A tryptophan on a strand of bacterial phosphoribosyl-AMP cyclohydrolase marks the site covered by this three-helix, 67-residue minibinder. All structures and effects described here come from computational assessment of the interface, not from experiment.

Target sequence: MKKTSDQSQPAGPDAVSFAPRNSIEQVEEQAELAPKFDADGLITCVTTDAESGEVLMLGYMNTDALARTITTGEAHYWSRSREVLWHKGATSGLVQEVVEMRIDDDQDAVWLRVKVAGSGASCHVGYFSCFYRQVPVGADRINGEALVFVERHKTFDPADVYGDAPNPTRL

Starting binder: GSRMTRAEALEWVREQIQIKRREREEAEAEGDSEWAFIAASDERDLEEQLFMVQNGDEAALEFLRQQ

Backbone model:
């Protein structure tokens, strides 16, 4: 049995409606919002800091996460492993406020430009961006594949709450 | 209604941190790296909220009073 293709819509006057995908021209050159979700019902989301332009994180949205992000102006992502919404910052108040949402040419990826409350840290380790390490490429591969930290200091260090708190990201 | 004291707010945030920390640890033990990342992100945000309230950030305290 195939899943229904109907979009999830919140009740009320702010419901988000996704248009059907009828043609390449309609999707790429017209003004209808017709997102393409992959076989797992997901669309890729890249999230950047609105002021600096820095990439903060990559995430995934299902229909509901995308619709809620549109209606609330706050980023919502989807957890594939737990099949639940993740409204980042909802409990803490450190939400990702959407200044602008863009969608790519064939509408299969979303770009959120956001403003983050608090210190601005977006990574659980405390850096500004989740992309805080560089993989050397080309001529920069002097020492092989050793990662290079590109942020000098954590924007917020969780250890500051506890003093000598252990690293929460241990494998 | 009754307004949460600063001490009550701090205790509530500490409880939320422990909940998310446990979720992260369980996800790590199960090999669920996606959920471990999500829980760790929530844990960190709550740690920042705790720090803000500890240091007298009145907006952070007011947010908690609306919970």

The binder's second helix lies across that tryptophan, target Trp86. All mutations are in the binder, and every residue numbered above 67 belongs to the target.

## Positions 38 and 45

In helix 2, Ile38 rests on target Ser79 and Trp86, while Asp45 pairs with Lys88 and touches Leu94. What does I38Q/D45V do?

It brings a large predicted loss, with no reliable pose. Putting a polar amide against tryptophan and removing a salt bridge could both contribute.

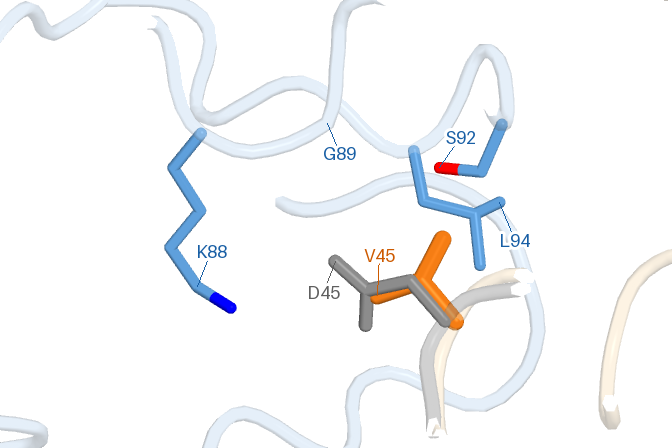
D45V overlaid on the earlier pose near target Lys88 and Leu94, with the old side chain gray, the new orange and target residues blue. Only one of the repeated predictions is pictured each time, with dashes for its possible hydrogen bonds; a bond that most other predictions lack is treated as absent in the text.

## Positions 27 and 45

Ala27, in helix 1, only grazes target Arg82. How does A27K/D45S fare, again replacing the partner of Lys88?

The predicted loss is large, and the binder cannot be placed confidently. Both Asp45 replacements remove its charge, suggesting that the salt bridge matters, though neither comes alone.

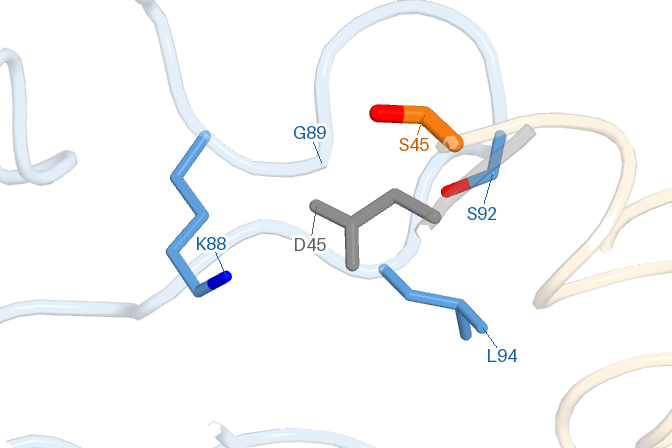
D45S beside target Lys88 and Leu94.

## Positions 24 and 47

Arg24 has no stable target contact, while Glu47 leans on and hydrogen-bonds to Tyr162. What follows from R24K/E47D?

The prediction hardly moves. Asp47 keeps the hydrogen bond without the packing, and both mutations preserve charge, which may explain the tolerance.

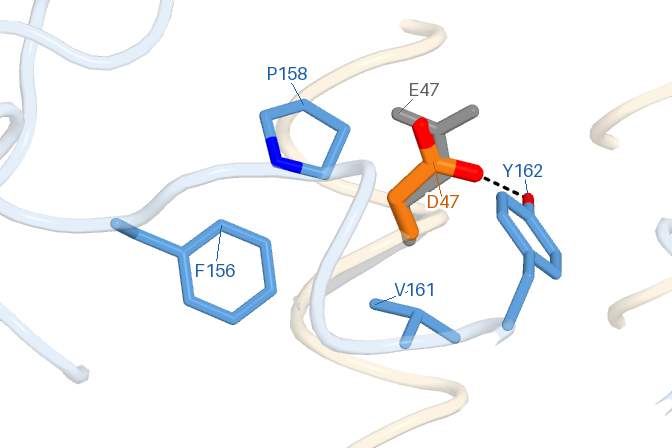
E47D near target Pro158 and Tyr162.

## Positions 41 and 48

Ser41 touches target Trp86 and hydrogen-bonds to Lys88. Glu48 lies against Leu94 and Phe156 and bonds to the side chain and backbone of Ser119. What about S41G/E48Q?

A large predicted loss results. Gln48 still meets Leu94 and Phe156, but both positions lose their hydrogen bonds, and binder Phe37 leaves Trp86. Ser119 may prefer a carboxylate, and glycine may loosen the helix.

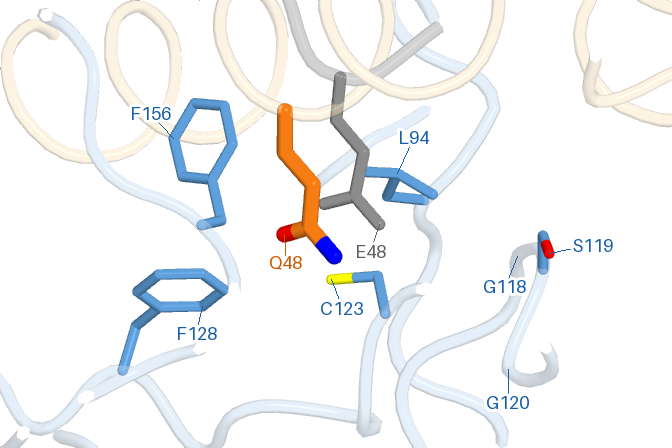
E48Q among target Leu94, Ser119 and Phe156.

## Positions 16 and 63

Gln16 brushes target Thr91, and Phe63, in helix 3, covers Thr91, Ser92 and Gly93. How does Q16F/F63N compare?

It gives a predicted loss. Phe16 settles against Thr91, while Asn63 scarcely reaches the target. The cost could lie in either the added bulk or the new amide.

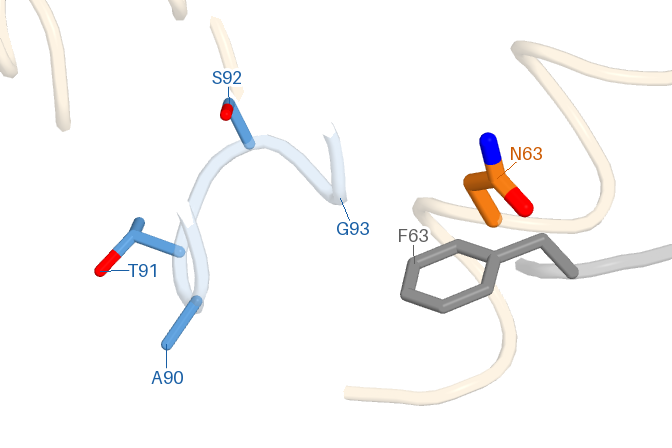
F63N beside target Thr91, Ser92 and Gly93.

## Positions 24 and 50

Leu50 contacts target Val161, whereas Arg24 lacks a steady partner. What happens with R24Q/L50F?

There is no clear predicted change. Phe50 and helix 1 pick up contacts with Pro168 and Thr169, while binder Arg21 and Glu47 lose their hydrogen bonds to Tyr162. These changes may cancel.

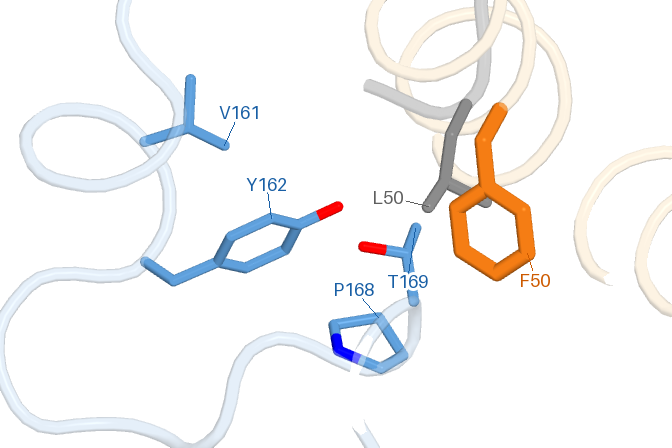
L50F with target Val161, Pro168 and Thr169.

## Positions 38 and 44

With Ile38 on target Ser79 and Trp86, and Arg44 against His124 and Pro158, what is the effect of I38T/R44Q?

This mutant suffers a large predicted loss and has no dependable pose. Both Ile38 replacements are more polar, hinting that Trp86 needs a hydrophobic neighbor, although the accompanying mutations cloud that reading.

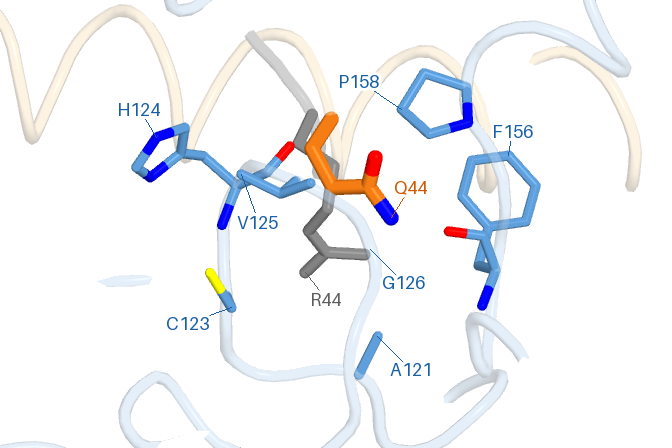
R44Q overlaid on the earlier pose near target His124 and Pro158.

## Positions 40 and 44

Ala40 sits against target His124, which Arg44 touches along with Pro158. What comes of A40G/R44L?

A predicted gain makes this the running best, and both mutations are carried forward. Leu44 contacts His124, Gly126, Phe156 and Pro158, while Gly40 only skims His124 and binder Ser41 loses its bond to Lys88. Leucine probably suits this largely nonpolar patch better than arginine, but its contribution is not isolated.

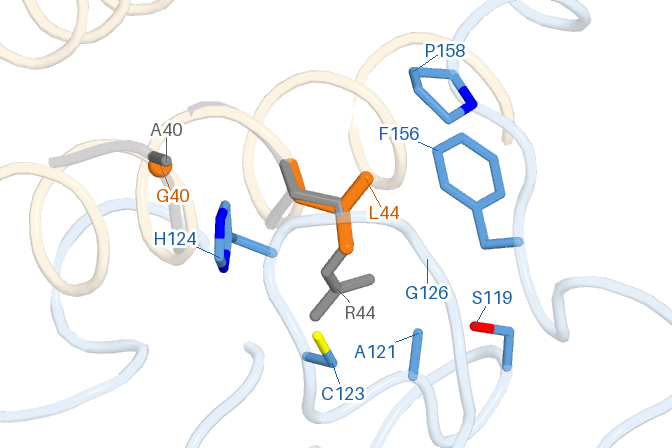
A40G/R44L near target His124, Phe156 and Pro158.

## Positions 21 and 34

Arg21 hydrogen-bonds to target Tyr162. Glu34 bonds to Ser79, Ser81 and the backbone of Arg80 and Ser81, and forms a salt bridge with Arg80. How does R21P/E34A turn out?

The predicted loss is large, leaving the pose uncertain. Alanine cannot supply that polar network, and proline may distort helix 1.

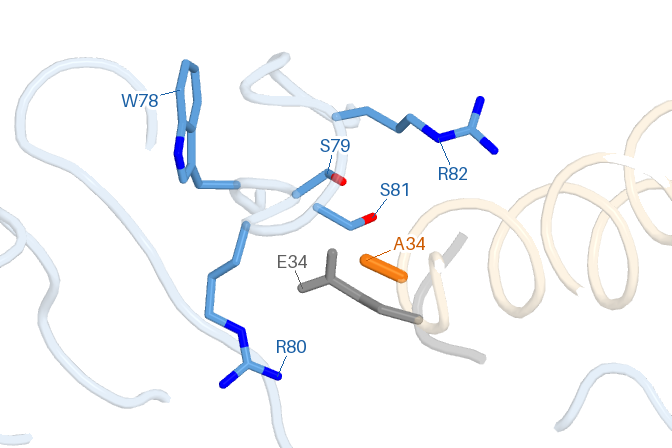
E34A overlaid on the earlier pose beside target Ser79, Arg80 and Ser81.

## Positions 14 and 63

Arg14 makes no lasting target contact, and Phe63 spans Thr91 to Gly93. Where does R14M/F63S land?

It is predicted to be about level with the running best. Ser63 makes little contact, but binder Gln16 and Gln67 now lean on Thr91, perhaps compensating for the missing ring.

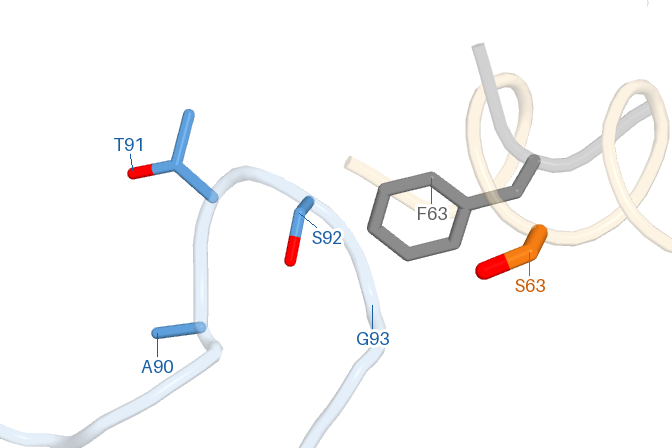
F63S near target Thr91, Ser92 and Gly93.

## Positions 44 and 46

Leu44 meets target His124, Gly126, Phe156 and Pro158, while Leu46 rests on Thr91 and Ser92. What does L44V/L46M yield?

It yields a predicted loss. Met46 keeps the same partners, and Val44 keeps all but Gly126, so the contacts explain little. Shorter, beta-branched valine may fit both patch and helix less well.

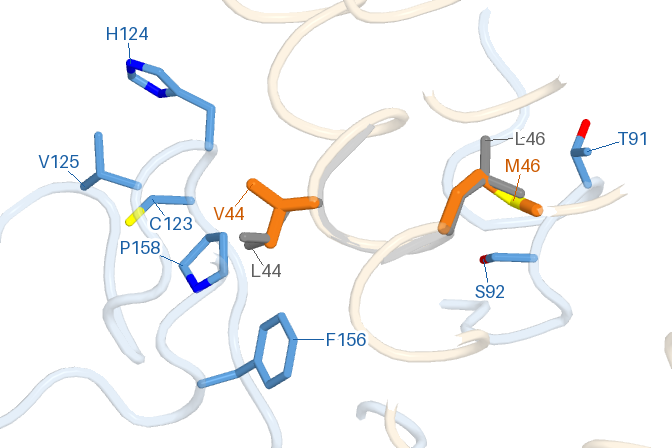
L44V/L46M with target Thr91, Ser92, His124 and Phe156.

## Positions 14 and 30

In helix 1, Glu30 forms a salt bridge with target Arg82, and Arg14 has no regular partner. What is predicted for R14L/E30N?

Neither gain nor loss emerges. Leu14 grazes Pro168 and Thr169, and Asn30 gives up the bridge, possibly tolerated because binder Asp32 also pairs with Arg82.

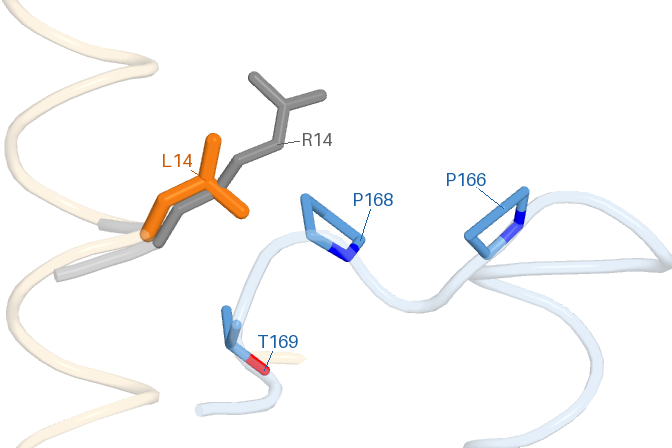
R14L near target Pro168 and Thr169.

## Positions 35 and 37

Trp35 lies on target Ser79, Arg82 and Val84, and Phe37 on Trp86, His124 and Cys130. How does the design respond to W35Y/F37N?

The prediction is essentially unchanged. Tyr35 retains only Arg82, while Asn37 touches and hydrogen-bonds to His124. That bond, with a restored one from binder Ser41 to Lys88, may offset the reduced packing.

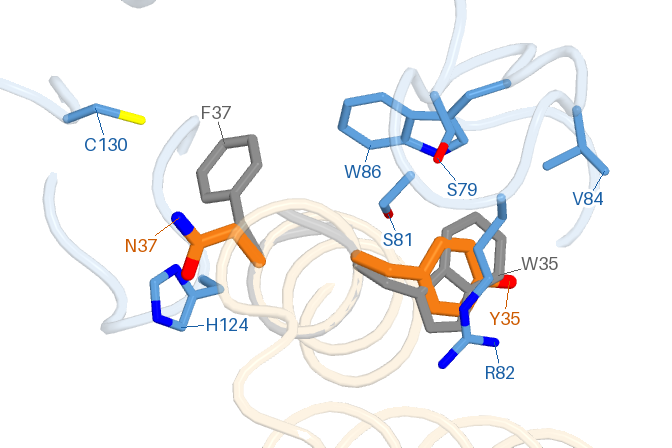
W35Y/F37N among target Arg82, Trp86 and His124.

## Positions 30 and 35

Glu30 and Trp35 both engage target Arg82, with Trp35 also reaching Ser79 and Val84. What about E30D/W35I?

Here the predicted loss is large. Ile35 touches only Arg82, and neither Asp30 nor binder Asp32 forms a salt bridge with it. Losing both bridges, or the aromatic ring, may distinguish this mutant from the previous two.

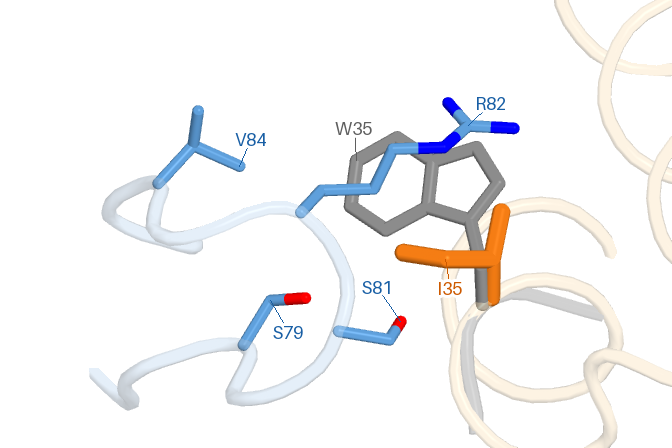
W35I beside target Ser79, Arg82 and Val84.

## Positions 34 and 44

Glu34 bonds to target Ser79 through Ser81, and Leu44 occupies the patch around His124 and Phe156. What does E34R/L44V produce?

A large predicted loss follows, with no trustworthy pose. Arg34 would put a positive charge beside Arg80, so repulsion is plausible, though Val44 may share the blame.

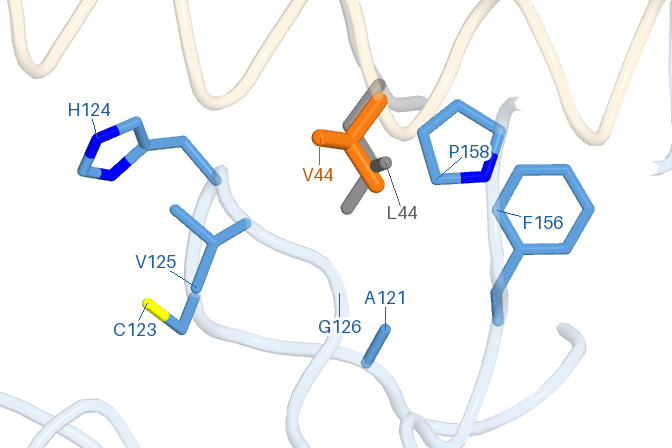
L44V overlaid on the earlier pose near target His124, Phe156 and Pro158.

## Positions 34 and 50

Given Glu34's network with target Ser79, Arg80 and Ser81, and Leu50's contact with Val161, how does E34D/L50G do?

It roughly ties the running best in the prediction. Asp34 keeps the hydrogen bonds without the salt bridge, and Gly50 merely brushes Tyr162. The hydrogen bonds thus seem the more important part of the network.

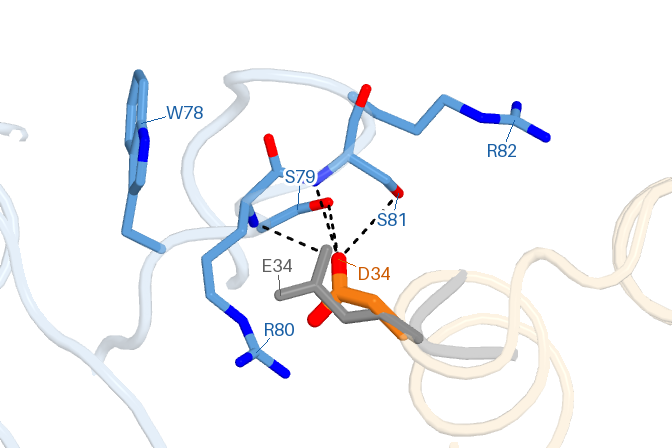
E34D beside target Ser79, Arg80 and Ser81.

## Positions 36 and 49

Ala36 has no persistent target contact, while Gln49 touches Ser92 and Leu94 and bonds to the Ser92 backbone. What does A36V/Q49T bring?

It brings a predicted gain, and both mutations are kept. Thr49 preserves the backbone bond, Val36 grazes His124, and binder Phe37 now reaches target Met57. Binder Glu47 trades Phe156 for Pro158. The helix may seat better, but neither mutation can be credited alone.

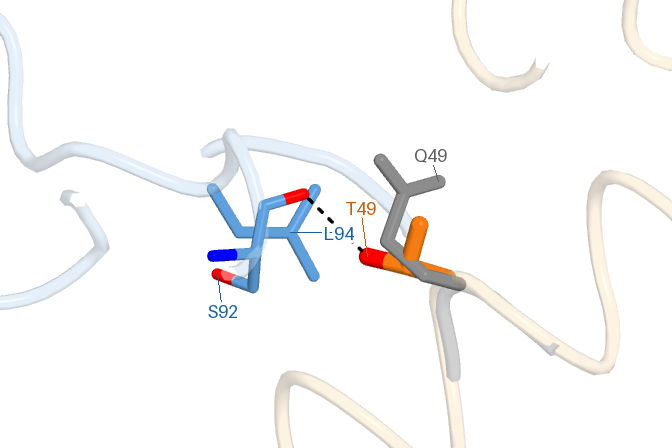
Q49T near target Ser92 and Leu94.

## What the target wants

The overall best design carries A36V/A40G/R44L/Q49T, a large predicted gain over the start, with a confidently modelled interface.

Final binder: GSRMTRAEALEWVREQIQIKRREREEAEAEGDSEWVFIAGSDELDLEETLFMVQNGDEAALEFLRQQ

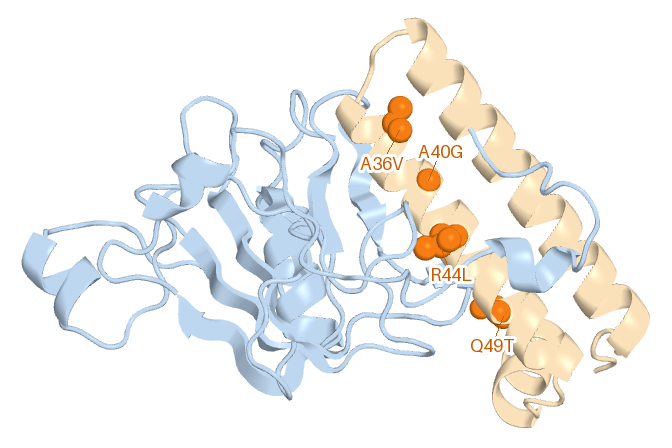
The final complex, with the target pale blue, the binder pale orange and side chains that differ from the start as orange spheres.

The predictions favor an interface carried by binder helix 2. Its preferred polar groups are acids: at 34 for the Ser79 to Ser81 stretch, at 45 for Lys88 and at 48 for Ser119. Between them, the favored packing uses isoleucine at 38 against Trp86 and leucine at 44 against His124, Phe156 and Pro158. An aromatic residue at 35 and at least one salt bridge suit Arg82, and threonine at 49 suffices to bond to the Ser92 backbone.

Positions 14, 24, 37, 47 and 50 appear more forgiving. Since mutations come in pairs, each preference is an inference, but the predictions argue against removing or reversing the key negative charges, making position 38 polar, shortening Leu44 to valine, or leaving Arg82 without an acidic partner.